# Side-chain requirements of a minibinder against DicA

A binder for this site on the transcriptional repressor DicA, from Cyanophyceae, had to cover exposed nonpolar groups while accommodating the backbone amides and charged side chains among them. Burying a hydrophobic surface is generally favorable, whereas burying a polar group is costly unless its hydrogen bonds to water are replaced.

The target sequence, possibly one domain of the protein, was: MAQADVTKFGTPVRPTNLIGPQVRYLRERLGLTQDELAGRLSRYGLELDYVKIGQIENGKRRVIDWELVGFARALGVSVDWLLYGDEGRL

The starting minibinder, 63 residues long, was: MSYRERLERAIRELGVPDDDWFVKRARRHFDNAERSINDPEKFKSHMNLIISVLEYIKTRQEQ

Co-folded model of the target and the binder:
Amino acid sequence: MAQADVTKFGTPVRPTNLIGPQVRYLRERLGLTQDELAGRLSRYGLELDYVKIGQIENGKRRVIDWELVGFARALGVSVDWLLYGDEGRL
Amino acid sequence: MSYRERLERAIRELGVPDDDWFVKRARRHFDNAERSINDPEKFKSHMNLIISVLEYIKTRQEQ
Repeated sequence: MAQADVTKFGTPVRPTNLIGPQVRYLRERLGLTQDELAGRLSRYGLELDYVKIGQIENGKRRVIDWELVGFARALGVSVDWLLYGDEGRL
Repeated sequence: MSYRERLERAIRELGVPDDDWFVKRARRHFDNAERSINDPEKFKSHMNLIISVLEYIKTRQEQ
């Protein structure tokens, strides 16, 4: 079934999420395990356990918009930084 | 081997397109690390972010 399967020439490559590398970097910088981050996220109303956080960090799980806000608050950074990375700022 | 050569080899070995979102991000972090050679904390931050990006690309491809 390749006739409708558009390669990188016809469709932009889209990651599963944009924030995984930033989440891992900040979590490790803060000295948190994935389970400890899960505890922080629960205070912002997110029910993400350490397995789901690992999946996000490893590019295997999507992140929806209210989860993005929760990550930003729990990690102490802007949503812009989570989405676009450190372009010379934290 | 220079750090730049190490980065480009690591990207090539991942086998992803050059227009991949995170390949571009890794290269931007490298450029920013070079601009920050005289600021050790910024340099280290960009280098650690490159590592995080490359690990993400790698784990994304694993089954």

The binder met the target mainly through its second and third helices. Each design added mutations to the best sequence so far, called the working design, and was compared with it. All structures and effects were computed, and none was measured experimentally.

## The patch around target P21 and Y25

The first design carried D19Q/F22Y. Binder D19 had grazed target V13, while F22 had rested against target P15, L18 and P21. The pair was predicted to impair binding. No reliable complex emerged, although a hydroxyl would plausibly be costly to bury among those nonpolar residues.

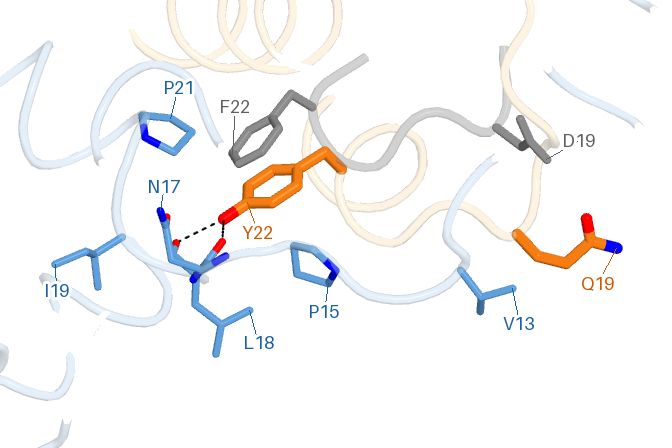
D19Q/F22Y is shown near target V13, P15, L18 and P21, with old side chains in gray, new ones in orange and target residues in blue. Dashes in these pictures mark polar contacts in a single prediction; only those that persist from model to model count as bonds in the text.

F22N/S45R replaced the same phenylalanine and a serine that had hydrogen-bonded to target Y25. Predicted binding was severely impaired, and the binder's position became uncertain. A small amide probably covered the nonpolar patch poorly, though the bulky arginine may also have contributed.

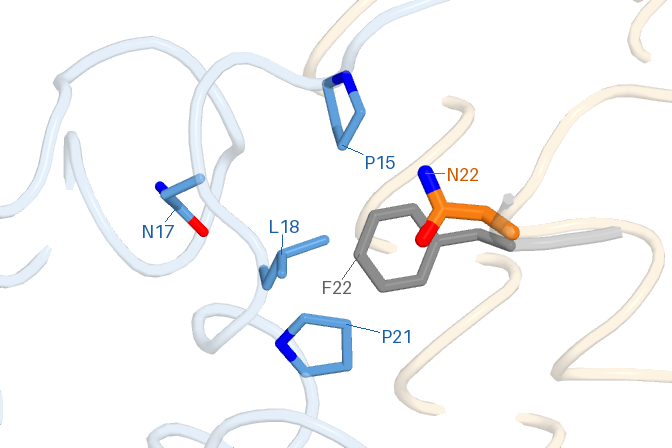
F22N is overlaid on the working design's pose beside target P15, L18 and P21.

## Helix 3 and the target loops

S45A/R60Q removed that serine's hydroxyl and changed an arginine whose backbone had hydrogen-bonded to the backbone of target N58. The mutations were predicted to improve binding, and both entered the working design. A45 scarcely reached target Y25, but Q60 kept the backbone bond, lay against target G59 and added hydrogen bonds to target T16 and, through its own backbone, target K60. A neutral amide may have suited this lysine-bearing surface better than a positive charge, although the two mutations were not separated.

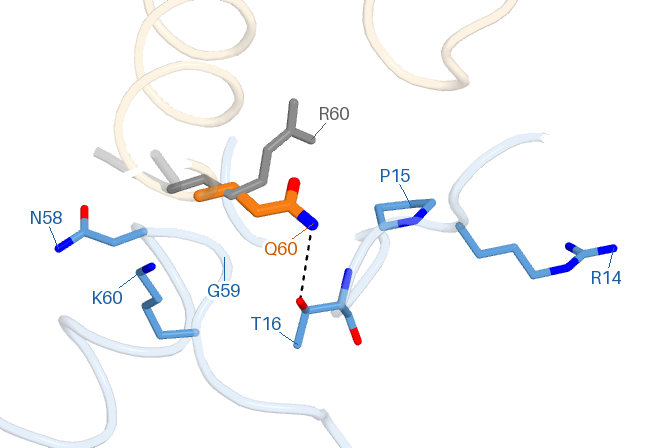
R60Q is shown with target T16, N58, G59 and K60.

In L49S/Y56F, the original leucine had contacted target Y25 and W81. The tyrosine had hydrogen-bonded to target N17 and spread across target P15, G20, P21 and E57 to G59. This design was predicted to impair binding greatly. With no dependable structure, the loss of leucine's nonpolar bulk could not be distinguished from the loss of the hydroxyl.

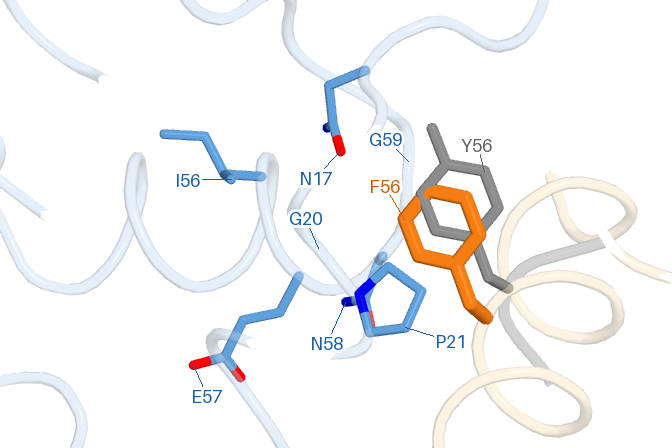
Y56F is shown among target N17, G20, P21 and E57 to G59.

Y56A/Q63R truncated that tyrosine and replaced a glutamine that had only brushed target K60. A large impairment was predicted, with no settled binding mode. Glycines leave the target backbone exposed to a flat ring, and alanine was probably too small to cover it.

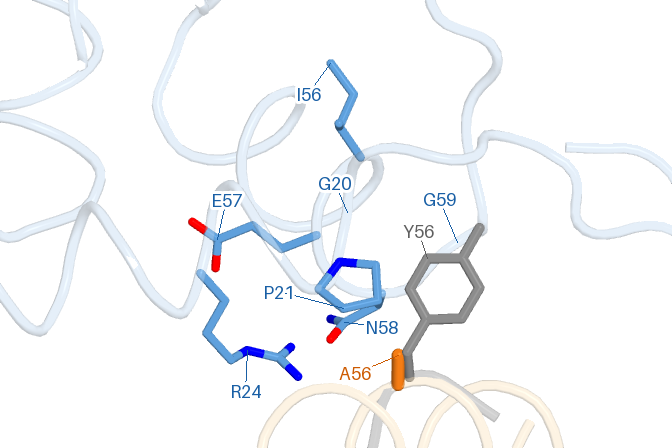
Y56A is shown facing target G20, P21, E57 and N58.

D19I/Q60D altered an aspartate now lying against target P12, together with the glutamine that linked target T16 to the segment from N58 to K60. The combination was predicted to impair binding sharply. Its geometry remained unresolved, but aspartate at position 60 may have been too short to span the two loops and costly to dehydrate.

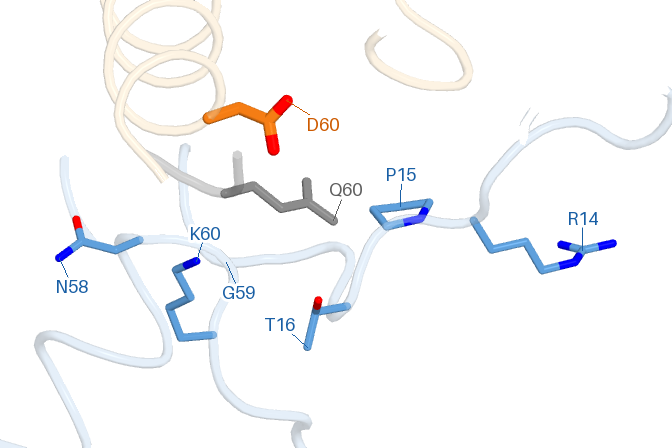
Q60D is superimposed on the working design's pose near target T16, N58 and K60.

Y56K/E62L exchanged the broadly packed tyrosine and a glutamate whose backbone had hydrogen-bonded to target K60. Modelled binding was heavily impaired, and the binder could not be placed reliably. Since leucine retains the same backbone groups, replacing the ring with a flexible cation seemed the likelier cause.

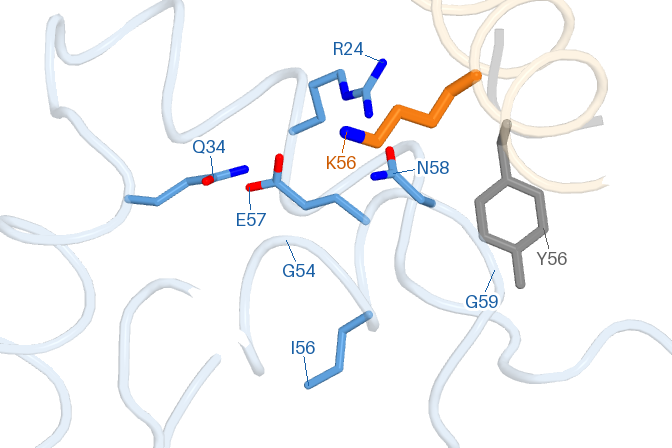
Y56K is laid onto the working design's pose beside target R24, E57 and N58.

D19L/Y56R changed the binder residues lying on target P12 and around target G20, respectively. It too was predicted to impair binding greatly and gave no trustworthy complex. Arginine's planar but charged tip was perhaps a poor substitute for an aromatic ring.

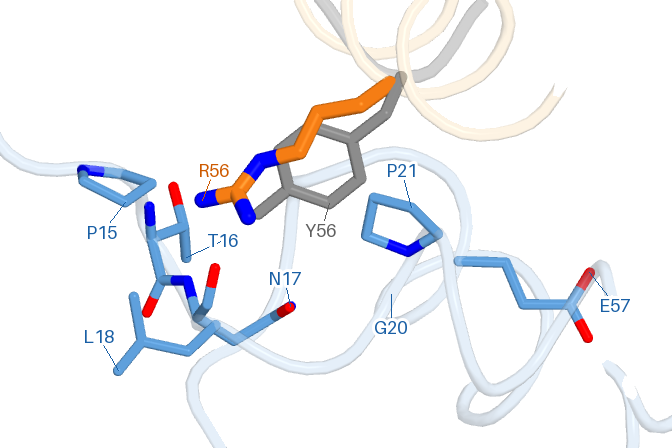
Y56R is overlaid on the working design's pose near target N17, G20, P21 and E57.

E55Q/Q60Y neutralized a glutamate in marginal contact with target R24 and enlarged the glutamine bonded to target T16. The prediction was a severe impairment of binding. No clear arrangement was available to explain it, leaving both crowding of the loops and a lost charge attraction possible.

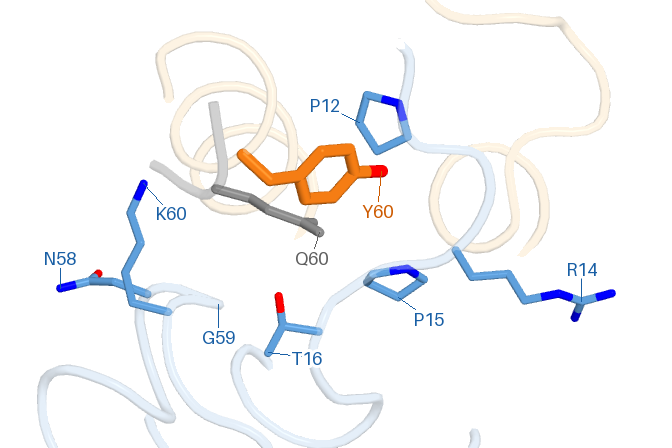
Q60Y is shown with target P15, T16, N58 and K60.

## The surface around target W81 and Y84

P17T/R25Y replaced a proline without a steady target partner and an arginine that had lain on target Y84, hydrogen-bonding to target Q22 and the backbone of L18 and L83. The design was predicted to impair binding strongly, and its placement was ambiguous. Tyrosine probably could not reproduce those bonds, while losing proline may have loosened the binder's loop.

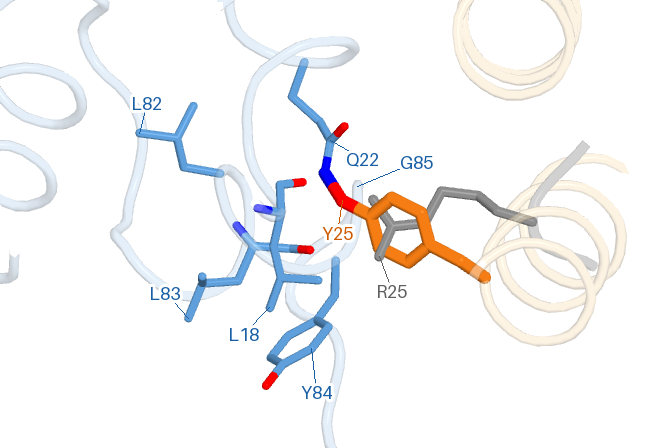
R25Y is shown beside target L18, Q22, L83 and Y84.

P17V/L49V changed the same proline and shortened the leucine touching target Y25 and W81. Predicted binding was impaired. V17 grazed target T11, and V49 retained target Y25 but no longer reached W81, suggesting that side-chain length mattered. Binder W21 also lost contact with target P15, and binder Q60 its bond to target K60.

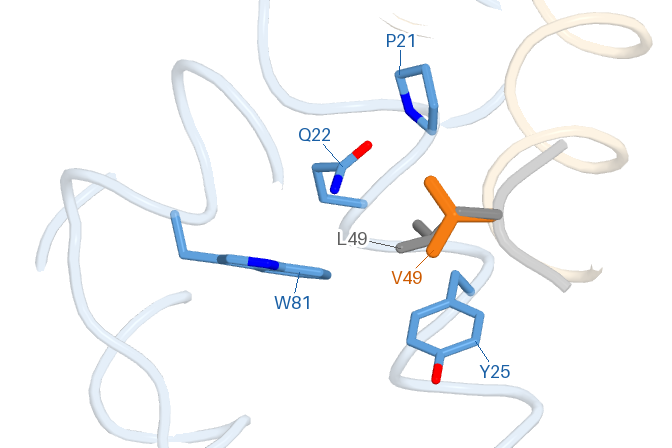
L49V is shown with target P21, Q22, Y25 and W81.

R28N/H29K involved an arginine with no persistent target contact and a histidine that had skimmed target G85 and D86. These mutations were predicted to impair binding greatly, leaving no credible pose. The sparse original contacts did not explain so large an effect.

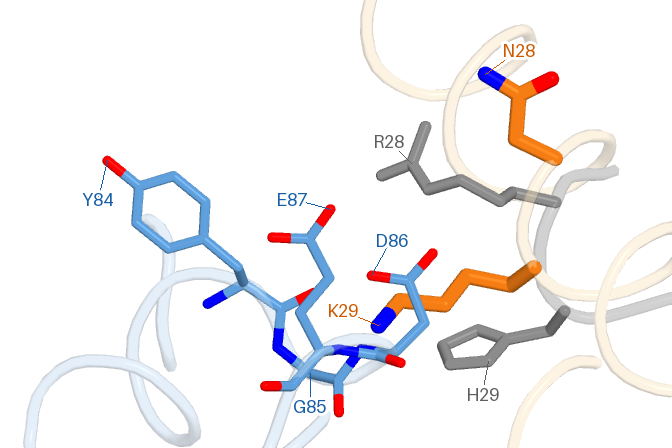
R28N/H29K is superimposed on the working design's pose near target Y84 to E87.

## The central loops and the edge at target D86

W21F/Q60R reduced the ring covering target P15 and L18 and restored arginine in place of the glutamine bonded to target T16. Binding was predicted to be much impaired. F21 touched only target L18, and R60 kept only the backbone bond to target N58. Both changes thinned contact with the same target loop, so they may have shared the cost.

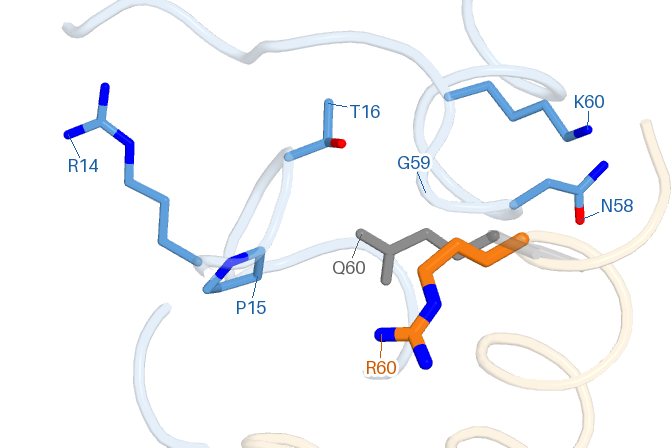
Q60R is shown near target P15, T16, N58 and K60.

H46Y/Y56F enlarged a histidine that had just reached target D86 and removed the hydroxyl from the tyrosine bonded to target N17. This design was predicted to improve binding and became the working design. Y46 lay against target D86 and L90, while F56 preserved most of the ring's packing without its hydrogen bonds. Binder E55 also gained a salt bridge to target R24. The hydroxyl thus appeared dispensable here, which pointed to L49S as the likelier liability in L49S/Y56F.

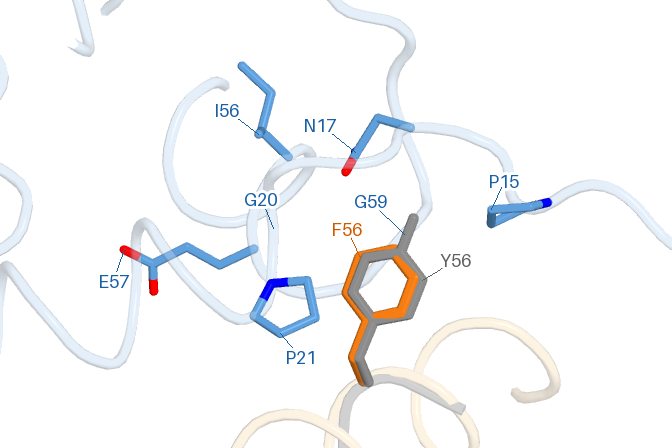
Y56F is shown among target N17, G20, P21, E57 and G59.

R25L/F56Y replaced the arginine resting on target Y84 and bonded to the backbone of target L83, and returned the hydroxyl to the ring beside target N17. A large impairment of binding was predicted, without a well-defined complex. Because tyrosine had been accommodated earlier, suspicion fell on losing the arginine in this sequence context.

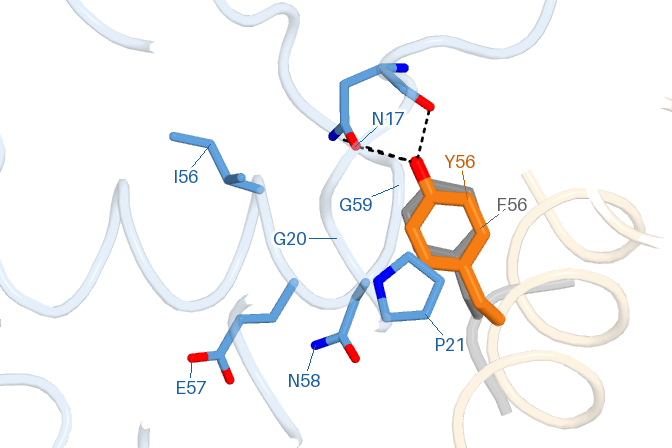
F56Y is shown facing target N17, G20, P21 and N58.

R28Y/S52L changed an arginine now lightly touching target D86 and a serine lying against target P21. The pair was predicted to improve binding and was carried forward. Y28 hydrogen-bonded to target D86 and contacted target L90, L52 covered target R24 and Y25, and binder W21 gained contact with target Y84. Either mutation could have helped by burying more surface.

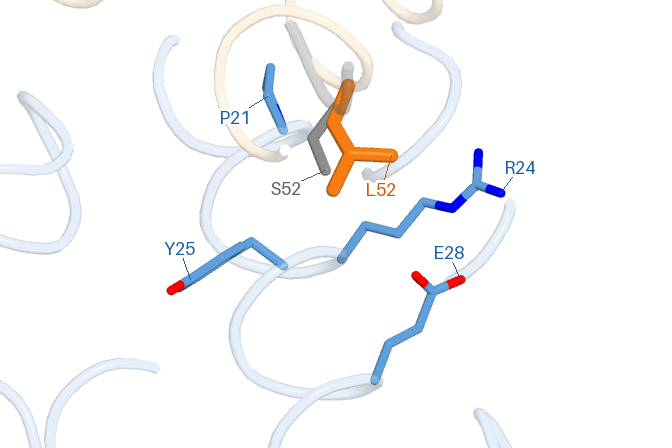
S52L is shown with target P21, R24, Y25 and E28.

R25L/Y28R replaced the arginine now bonded to the backbone of target Y84 and the tyrosine bonded to target D86. Predicted binding was essentially unchanged, and the working design was retained. L25 nestled against target Y84 and L90, while R28 formed a salt bridge with target D86 and a hydrogen bond to the backbone of target R89. These contacts may have offset those lost, suggesting that the need for binder R25 depended on its surroundings.

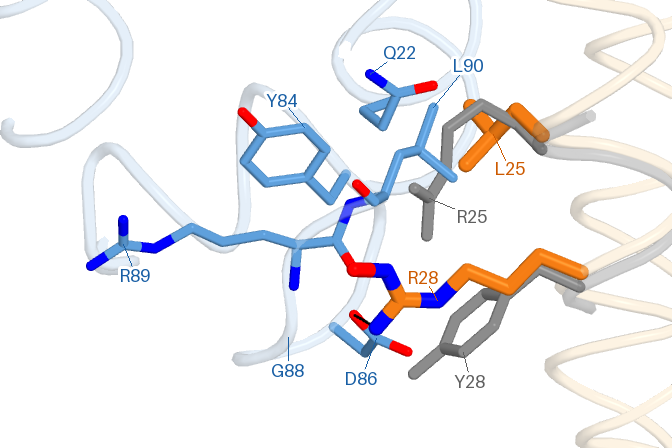
R25L/Y28R is shown beside target Y84, D86, R89 and L90.

Q60D/Q63V altered the glutamine spanning target T16 and N58 to K60, along with the one brushing target K60. The design was predicted to impair binding severely. No secure pose was obtained, but the result echoed D19I/Q60D and suggested that a short acid fitted position 60 poorly.

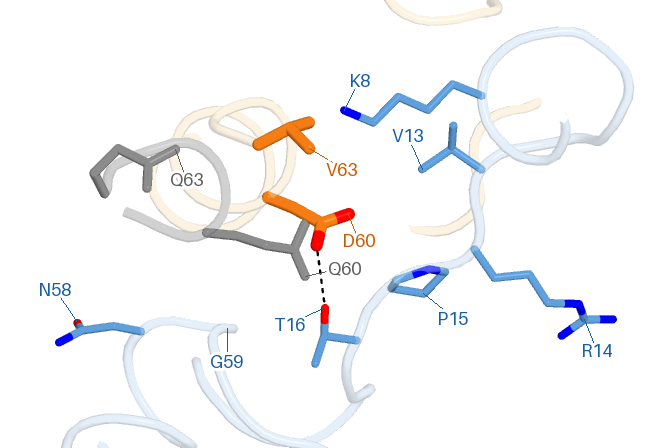
Q60D/Q63V is shown near target P15, T16, N58 and G59.

## The interface as a whole

The best design combined R28Y/S45A/H46Y/S52L/Y56F/R60Q. Its interface was modelled with confidence, and it was predicted to bind far better than the starting design.

Its sequence was: MSYRERLERAIRELGVPDDDWFVKRARYHFDNAERSINDPEKFKAYMNLIILVLEFIKTQQEQ

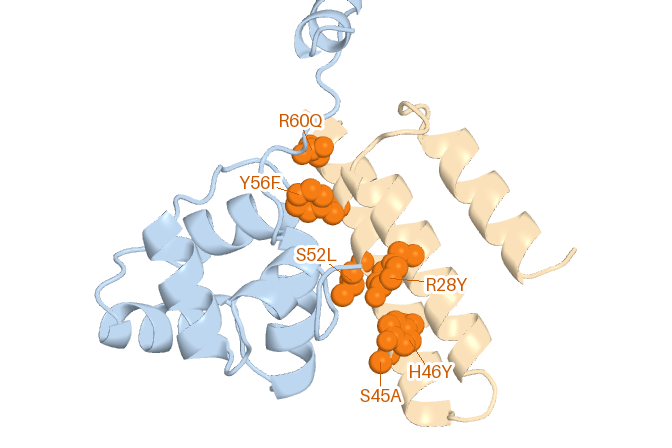
The whole complex is shown with the target in pale blue, the binder in pale orange and side chains differing from the start as orange spheres.

The predictions favored an aromatic ring at binder position 56 over target G20 and P21, and glutamine at 60 to bridge the target loops. Around these, they favored large nonpolar residues: W21 and F22 on target P15 and L18, and leucines at 49 and 52 against target Y25. At the edge formed by target Y84, D86 and L90, binder R25 with Y28 served about as well as L25 with R28. Binder A45 and Y46 arrived in favorable pairs but had no steady contacts in the final model, so their contributions remained uncertain.

Designs were disfavored when they carried small or positively charged residues at 56, aspartate, tyrosine or arginine at 60, more polar residues at 22, or shorter ones at 49. Because every mutation came with a partner, these preferences remained inferences. Together they pointed to broad nonpolar coverage of the site's center, with hydrogen-bonding side chains long enough to reach the flanking loops.